How does a binder grip a surface where greasy and charged side chains lie side by side? The target, a DUF2963 domain-containing protein from Phytoplasma australiense, poses this problem: its strands mix isoleucines and aromatic rings with lysines and glutamate, and flanking loops add more polar groups.

Target sequence: MQKIKKQRNRYAEDIIEYDPTTGNKTKLIRHRRGGSKLFIKEYHPETSNLIQAIYFYPNGTKYVYIYDSQTGRRIKRTIYNKDNTIRHNQHFN

Starting nanobody (VHH): QVQLQESGGGLVQAGGSLRLSCAASGSLSSNDIVGWYRQAPGKQREFVAISYSTVTRYAGSVKGRFTISRDNAKNTVYLQMNSLEPEDTAVYYCNVNKNVLDYWGQGTQVTVSA

Predicted starting complex, target first:
Amino acid sequence: MQKIKKQRNRYAEDIIEYDPTTGNKTKLIRHRRGGSKLFIKEYHPETSNLIQAIYFYPNGTKYVYIYDSQTGRRIKRTIYNKDNTIRHNQHFN
Amino acid sequence: QVQLQESGGGLVQAGGSLRLSCAASGSLSSNDIVGWYRQAPGKQREFVAISYSTVTRYAGSVKGRFTISRDNAKNTVYLQMNSLEPEDTAVYYCNVNKNVLDYWGQGTQVTVSA
């Protein structure tokens, strides 16, 4: 069973999920103060490295980043329009 | 591409109840993040409820009064709203996040009269 922790500040509520075996954070969902999603971040349960992040902007644009779970290096950024069509892809080396 | 359609809004007296539905055009999985948000006139859209996997969370202003649920056979998300107050008056939006893709409905109006 995964542990869930909510941060205290009601207007910037974090939803935090933990791996039950390692105790490490696996997901963080943050809302803007006053309410809409700011980001969703996912973490590798063993390395604790960020593996995926989705940032939500007020105009509906989303920036999605993918990371290598072992090294933490940024691999890819995809920018999505409000309608989920791709605006831009970039790979990093 | 998933389309979301909300229904069940309307006018209700304070203390009353409404049940909102959000029909999705594709299948919903337990890992999909489903949620309800609302926007009152002149205000920013605010969080109401979110659910995925075994996780359920509510905004403090609605906790104990509202319940998010889903029916996987019907690909539908629900918001049961009890003990409604005039301050709950808003357009209510269904939101589904499937992995990295984010989908919104068009909204349904809820009006709570004193």

Numbering runs sequentially along each chain, not by an antibody scheme. Every substitution is in the binder, and each variant is compared with the working design, the best so far. All structures and effects come from a prediction model, and real binding may differ.

## Variant 1: L101Q

In CDR3, L101 rests against the target's Y80 and N84. Can glutamine take its place?

Prediction: L101Q is predicted to weaken binding greatly, and the model cannot place the binder reliably. A polar amide is probably a poor substitute for leucine against an aromatic ring.

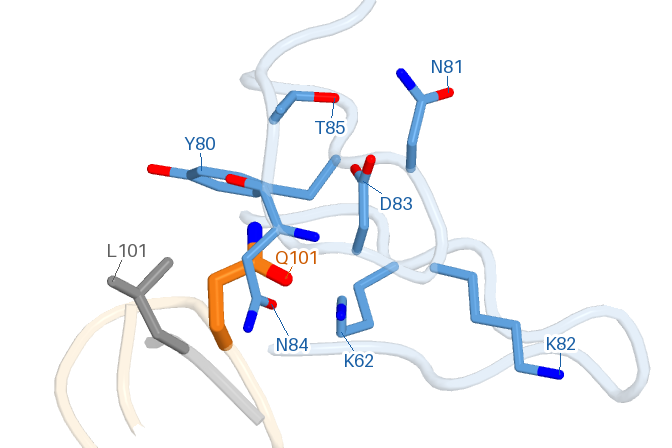
L101Q overlaid on the earlier pose near Y80 and N84, with the old side chain gray, the new one orange and target residues blue. The close-ups each come from a single predicted structure, whose polar contacts are dashed; the description keeps to bonds found in a majority of the models.

## Variant 2: N97D

N97, also in CDR3, only grazes target residues I40, I54 and F56. What does a negative charge do here?

Prediction: The predicted effect of N97D is strongly negative, with no dependable pose. Aspartate likely pays heavily for shedding water beside these nonpolar residues.

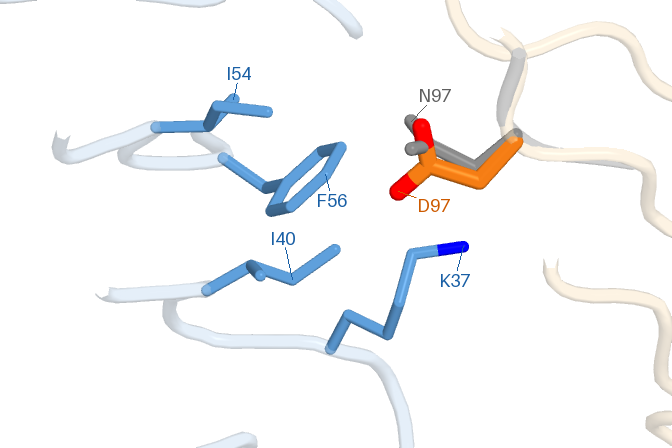
N97D overlaid on the earlier pose, with target K37, I40, I54 and F56.

## Variant 3: Y103L

Y103 of CDR3 just brushes the target's N84. Will leucine serve?

Prediction: Y103L is computed to be highly unfavorable, leaving the pose uncertain. So faint a contact does not explain this; perhaps the ring supports the binder's own loop.

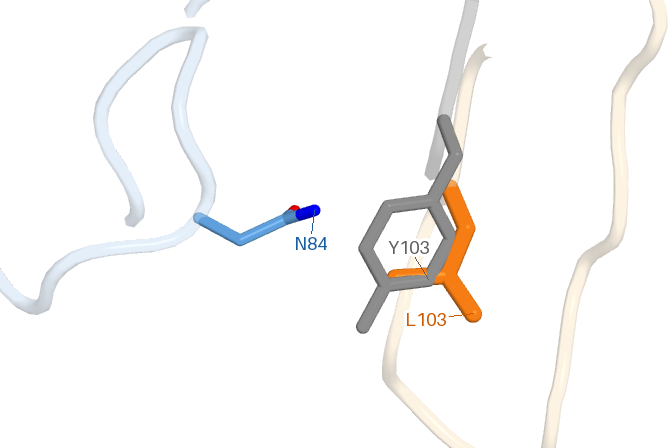
Y103L beside target N84.

## Variant 4: I33S

In CDR1, I33 lies at the fringe of target K27, I29 and I40. What happens with a small, polar serine?

Prediction: I33S is predicted to diminish binding sharply, and no trustworthy complex emerges. Although its contacts are light, isoleucine may supply nonpolar bulk that fills out the binding face.

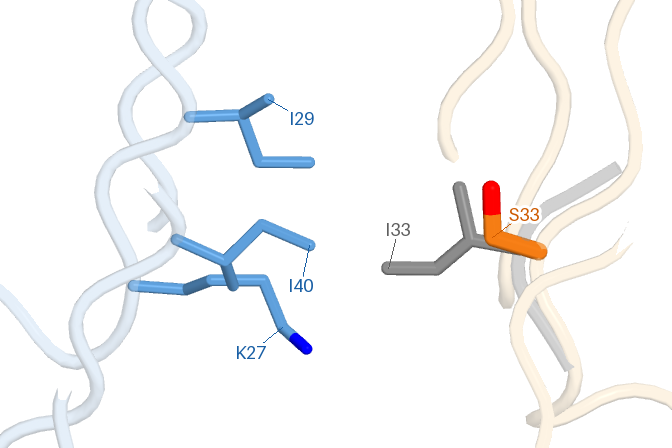
I33S overlaid on the earlier pose, with target K27, I29 and I40.

## Variant 5: Y52E

Y52 in CDR2 hydrogen-bonds to the target's E17 and lies against E17, K27 and I29. How does glutamate fare among these mixed charges?

Prediction: A large negative effect is predicted for Y52E, with no reliable docking. Losing the ring and bringing a like charge toward E17 probably outweigh any attraction to K27.

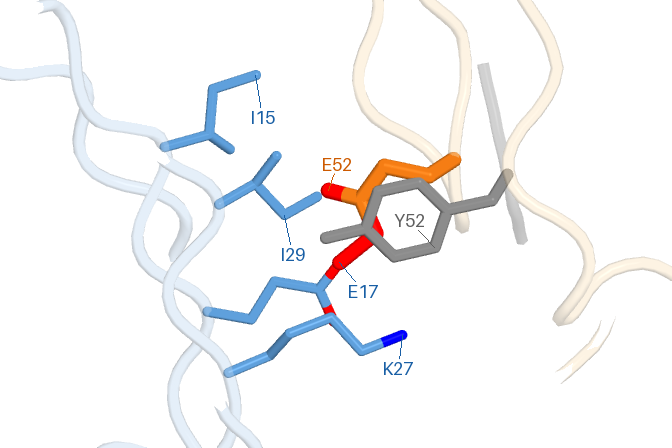
Y52E with target I15, E17, K27 and I29.

## Variant 6: D102N

D102 in CDR3 forms a salt bridge with target K37, contacts F56 and K62, and hydrogen-bonds through its backbone to N84. Can neutral asparagine stand in?

Prediction: D102N is predicted to weaken binding severely, and the pose becomes doubtful. Since the shape hardly changes, the missing charge is the likely cause.

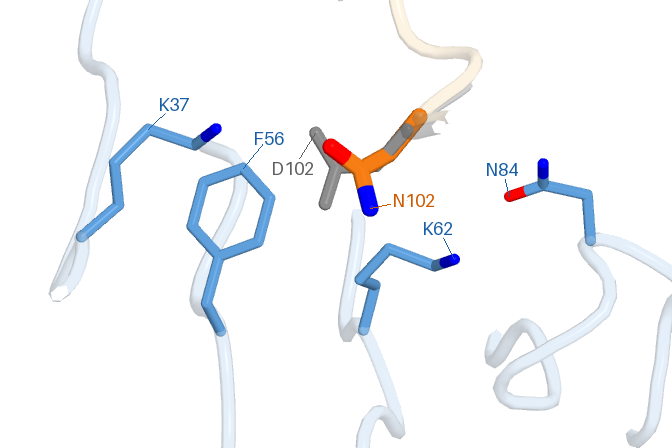
D102N overlaid on the earlier pose, with target K37, F56, K62 and N84.

## Variant 7: D102Y

Besides pairing with target K37, D102 touches the ring of F56. What about an aromatic side chain here?

Prediction: D102Y is computed to be very unfavorable, yielding no credible pose. Any ring packing apparently cannot repay the salt bridge, and tyrosine may also crowd the site.

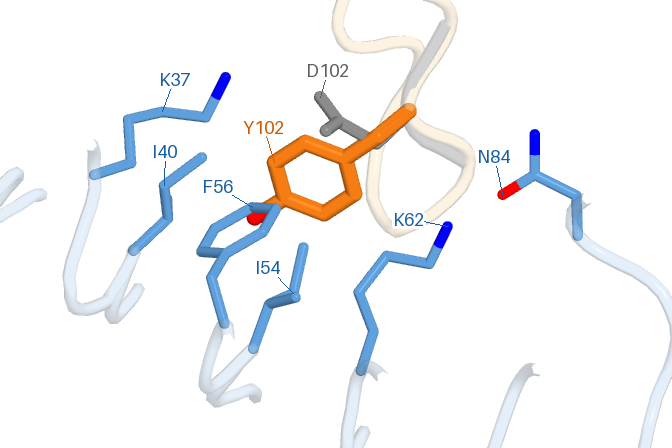
D102Y overlaid on the earlier pose, with target K37, F56, K62 and nearby residues.

## Variant 8: D102S

Would a compact hydrogen bonder suit the place D102 holds by target K37 and K62?

Prediction: For D102S the predicted effect is strongly negative, and the binder's placement is unresolved. Neutral replacements small, medium and large all fare badly, which points to the charge.

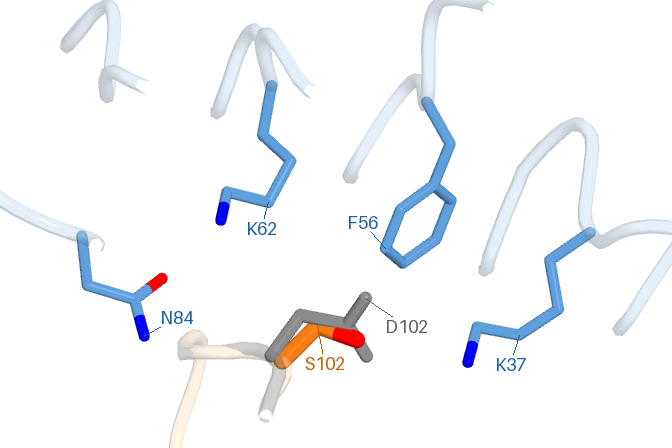
D102S overlaid on the earlier pose, with target K37, F56, K62 and N84.

## Variant 9: V55Y

V55 of CDR2 leans on the target's I4. What follows from enlarging it to tyrosine?

Prediction: V55Y is predicted to diminish binding. The tyrosine meets target K6 and I15 and hydrogen-bonds to E13, but the pose shifts. Despite some new packing elsewhere, framework residues Y37 and F47 lose their hydrogen bonds to target H31 and G35, which probably costs more than the ring earns.

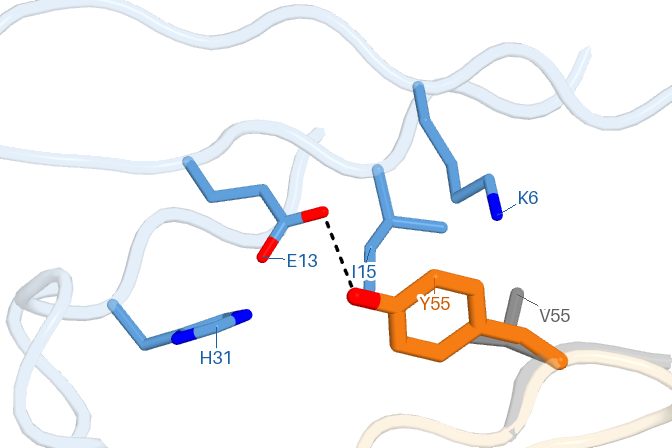
V55Y with the old binder overlaid on the new pose, near target K6, E13, I15 and H31.

## Variant 10: I33L

I33 makes only glancing contact with target K27, I29 and I40. How does its isomer compare?

Prediction: I33L is predicted to leave binding about the same, so isoleucine stays. Leucine settles against target I29, while CDR2 gains some contacts and binder R57 leaves target I15. Set beside serine, this suggests that nonpolar bulk matters more than branching here.

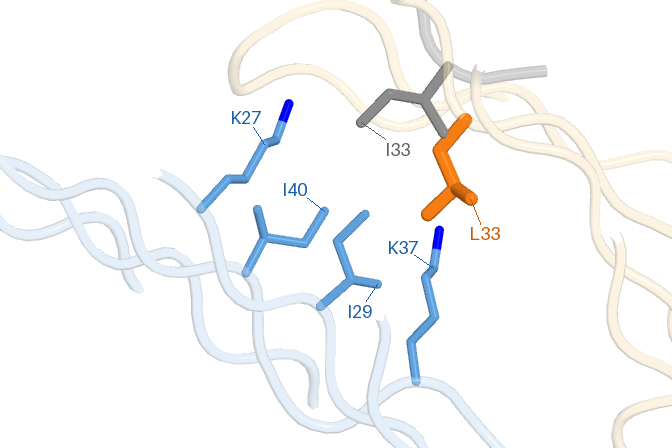
I33L with target K27, I29, K37 and I40.

## Variant 11: V100L

V100 in CDR3 nestles among the target's I54, V64 and Y80. Is leucine a match for this hydrophobic patch?

Prediction: V100L is computed to be strongly unfavorable, and the model settles on no convincing arrangement. The chemistry is similar, so the longer side chain probably fits poorly.

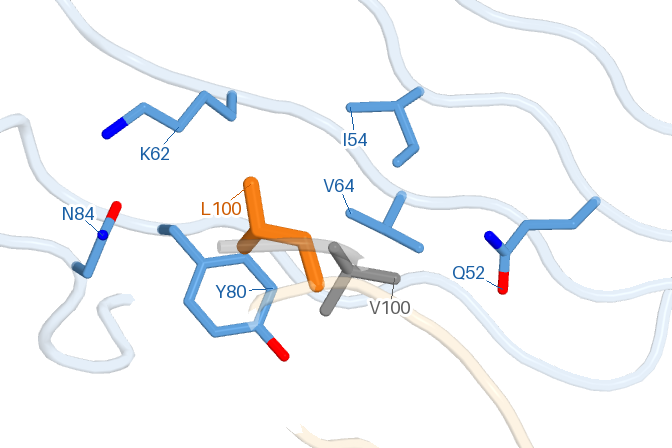
V100L with target I54, V64, Y80 and their neighbors.

## Variant 12: Y58E

Y58 of CDR2 scarcely reaches the target's E13. Does turning it into glutamate matter?

Prediction: The predicted effect of Y58E is neutral, and it is not kept. Glutamate stays just as marginal to E13, though binder F47 loses its packing against target G35. The position seems too peripheral for charge to count.

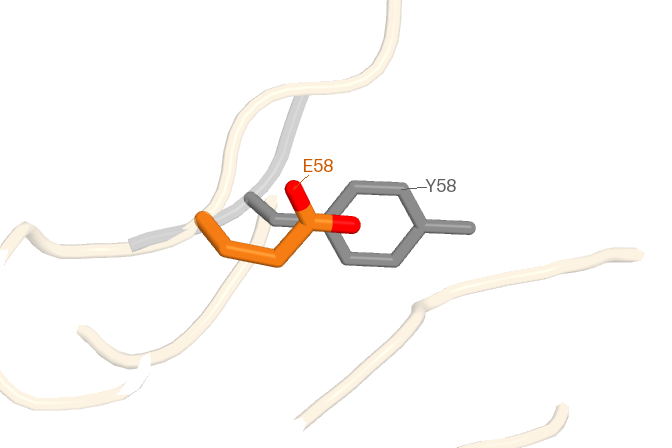
Y58E, with no target residue close enough to be drawn.

## Variant 13: N97L

N97 skims target I40, I54 and F56. What does leucine, similar in size but nonpolar, do there?

Prediction: N97L is predicted to strengthen binding and joins the working design. Leucine packs against target F56, although binder F47 loosens its contact with G35. Together with the aspartate result, this suggests that the patch prefers hydrocarbon to polar groups.

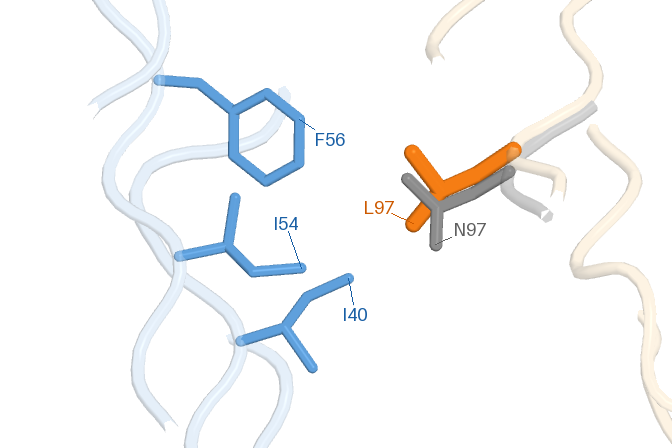
N97L with target I40, I54 and F56.

## Variant 14: V100I

With L97 in place, V100 still sits on target I54, V64 and Y80. How does isoleucine, which shares valine's branching, perform?

Prediction: V100I is predicted to diminish binding markedly. It keeps the same partners, while binder I50 loses target I15. The contacts hardly explain so large a drop, but the extra carbon may disturb a tight fit.

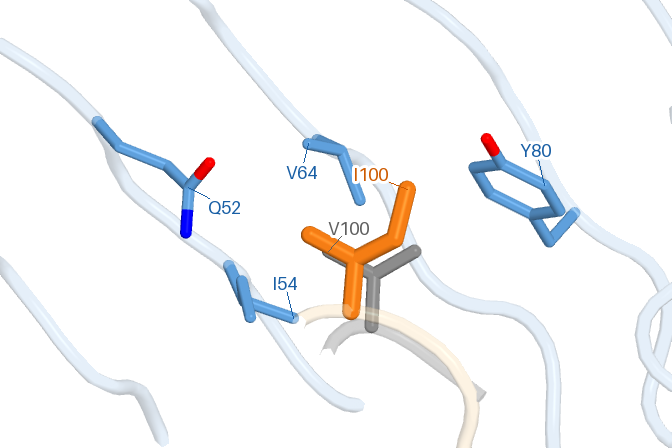
V100I with target Q52, I54, V64 and Y80.

## Variant 15: Y52R

Y52 now hydrogen-bonds to target E17 and covers K27 and I29. What would a positive charge do?

Prediction: Y52R is computed to be unfavorable. Arginine forms a salt bridge with E17 but comes close to the like-charged K27 and gives up I29. Binder R45 also loses a backbone hydrogen bond to target S36. With both charges nearby, either sign probably meets repulsion.

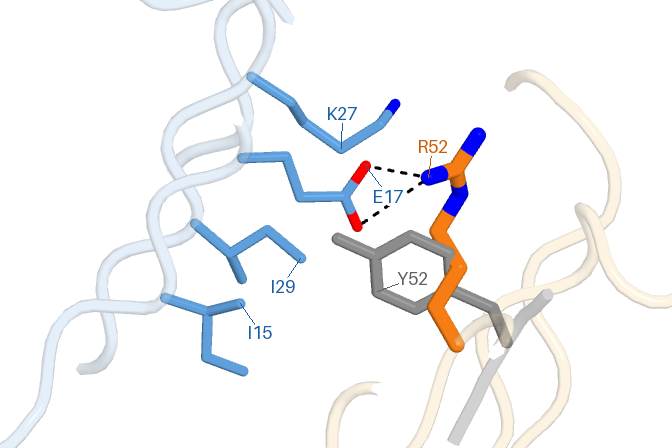
Y52R with target I15, E17, K27 and I29.

## Variant 16: V55F

In the working design, V55 is only just in reach of target I15. What about phenylalanine?

Prediction: The predicted effect of V55F is negative. The ring does pack against I15, so the contacts leave the loss unexplained. As with tyrosine, aromatic bulk may be awkward here.

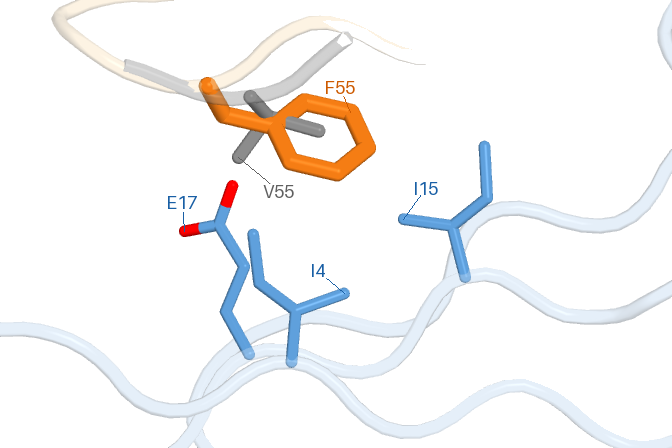
V55F with target I4, I15 and E17.

## Variant 17: V100L

V100 contacts target I54, V64 and Y80. Does leucine behave differently now that L97 is nearby?

Prediction: V100L is again predicted to weaken binding greatly. This time a pose emerges, with leucine on target Q52, I54 and V64 but off Y80. Binder L97 gains I54, while R45 loses its bond to S36 and I50 leaves I15. The patch seems sized for valine.

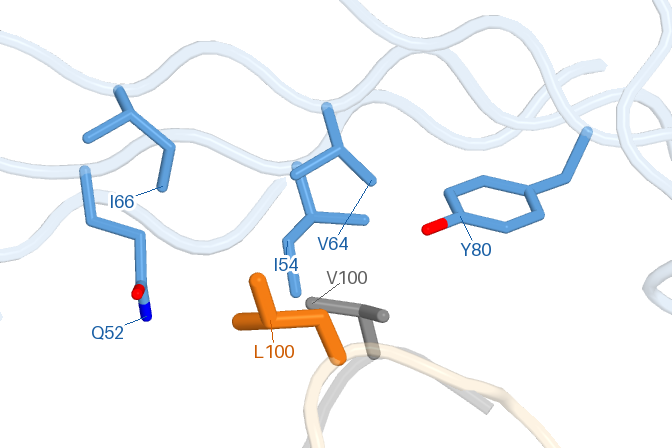
V100L with target Q52, I54, V64, I66 and Y80.

## Variant 18: Y52F

Y52 offers its hydroxyl to target E17 and its ring to K27 and I29. What happens without the hydroxyl?

Prediction: Y52F is predicted to boost binding and is carried forward. The ring now spans target I15, E17, K27 and I29, and binder S53 takes over hydrogen bonding to E17. Binder I33 gains I29, while Y37 loses S36. Broader packing, with E17 still partnered, likely explains the gain.

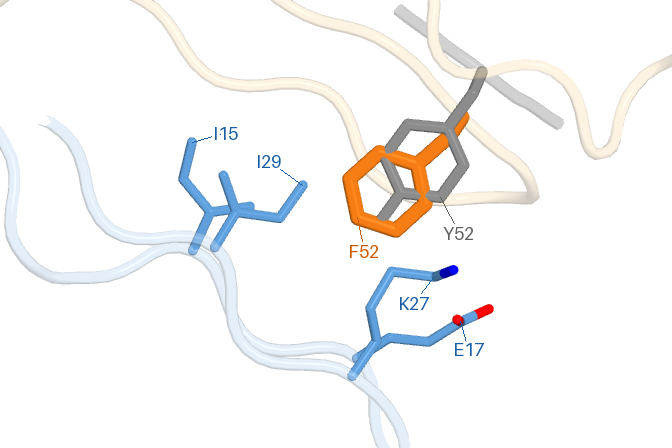
Y52F with target I15, E17, K27 and I29.

## Variant 19: V55I

With F52 present, V55 rests on the target's E17. What does one more carbon change?

Prediction: V55I is computed to make little difference, so valine remains. Isoleucine touches the same E17, suggesting that this position tolerates modest growth more readily than a ring.

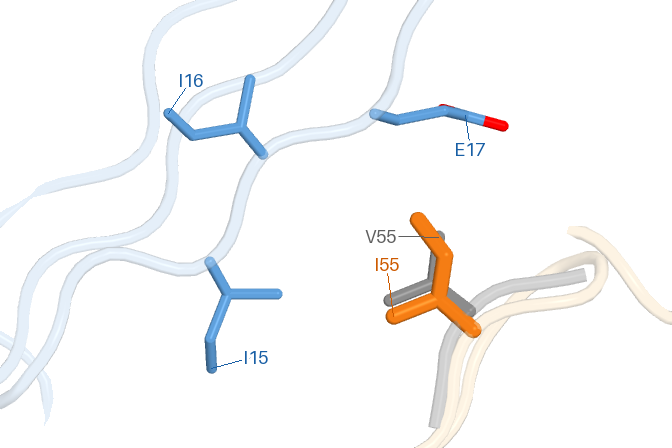
V55I with target I15, I16 and E17.

## What this target wants

The best design carries N97L and Y52F. It is predicted to bind far more strongly than the starting nanobody, with a confidently modelled interface.

Final sequence: QVQLQESGGGLVQAGGSLRLSCAASGSLSSNDIVGWYRQAPGKQREFVAISFSTVTRYAGSVKGRFTISRDNAKNTVYLQMNSLEPEDTAVYYCNVLKNVLDYWGQGTQVTVSA

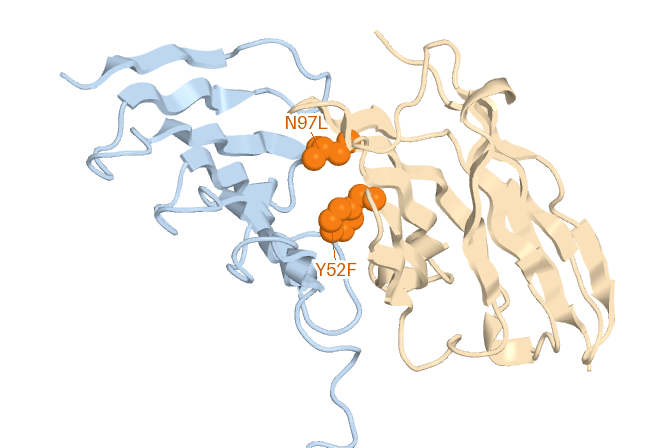
The final complex, with the target pale blue, the binder pale orange and the substituted side chains as orange spheres.

In CDR3, the predictions favor closely fitted nonpolar side chains: L97 on target F56, V100 among I54, V64 and Y80, and L101 against Y80 and N84. They also favor a negative charge at binder position 102, paired with target K37, and keeping Y103 despite its faint contact.

Elsewhere, they favor an uncharged ring at binder position 52 over target I15, E17, K27 and I29, with S53 bonding to E17. Position 33 suits isoleucine or leucine, and position 55 valine or isoleucine. Binder Y37, F47 and N95, never varied, supply hydrogen bonds to target H31, G35 and K37, respectively.

The predictions argue against charge at binder position 52, the polar replacements tried at 33, 97 and 101, rings at 55, a neutral residue at 102, and even one extra carbon at 100.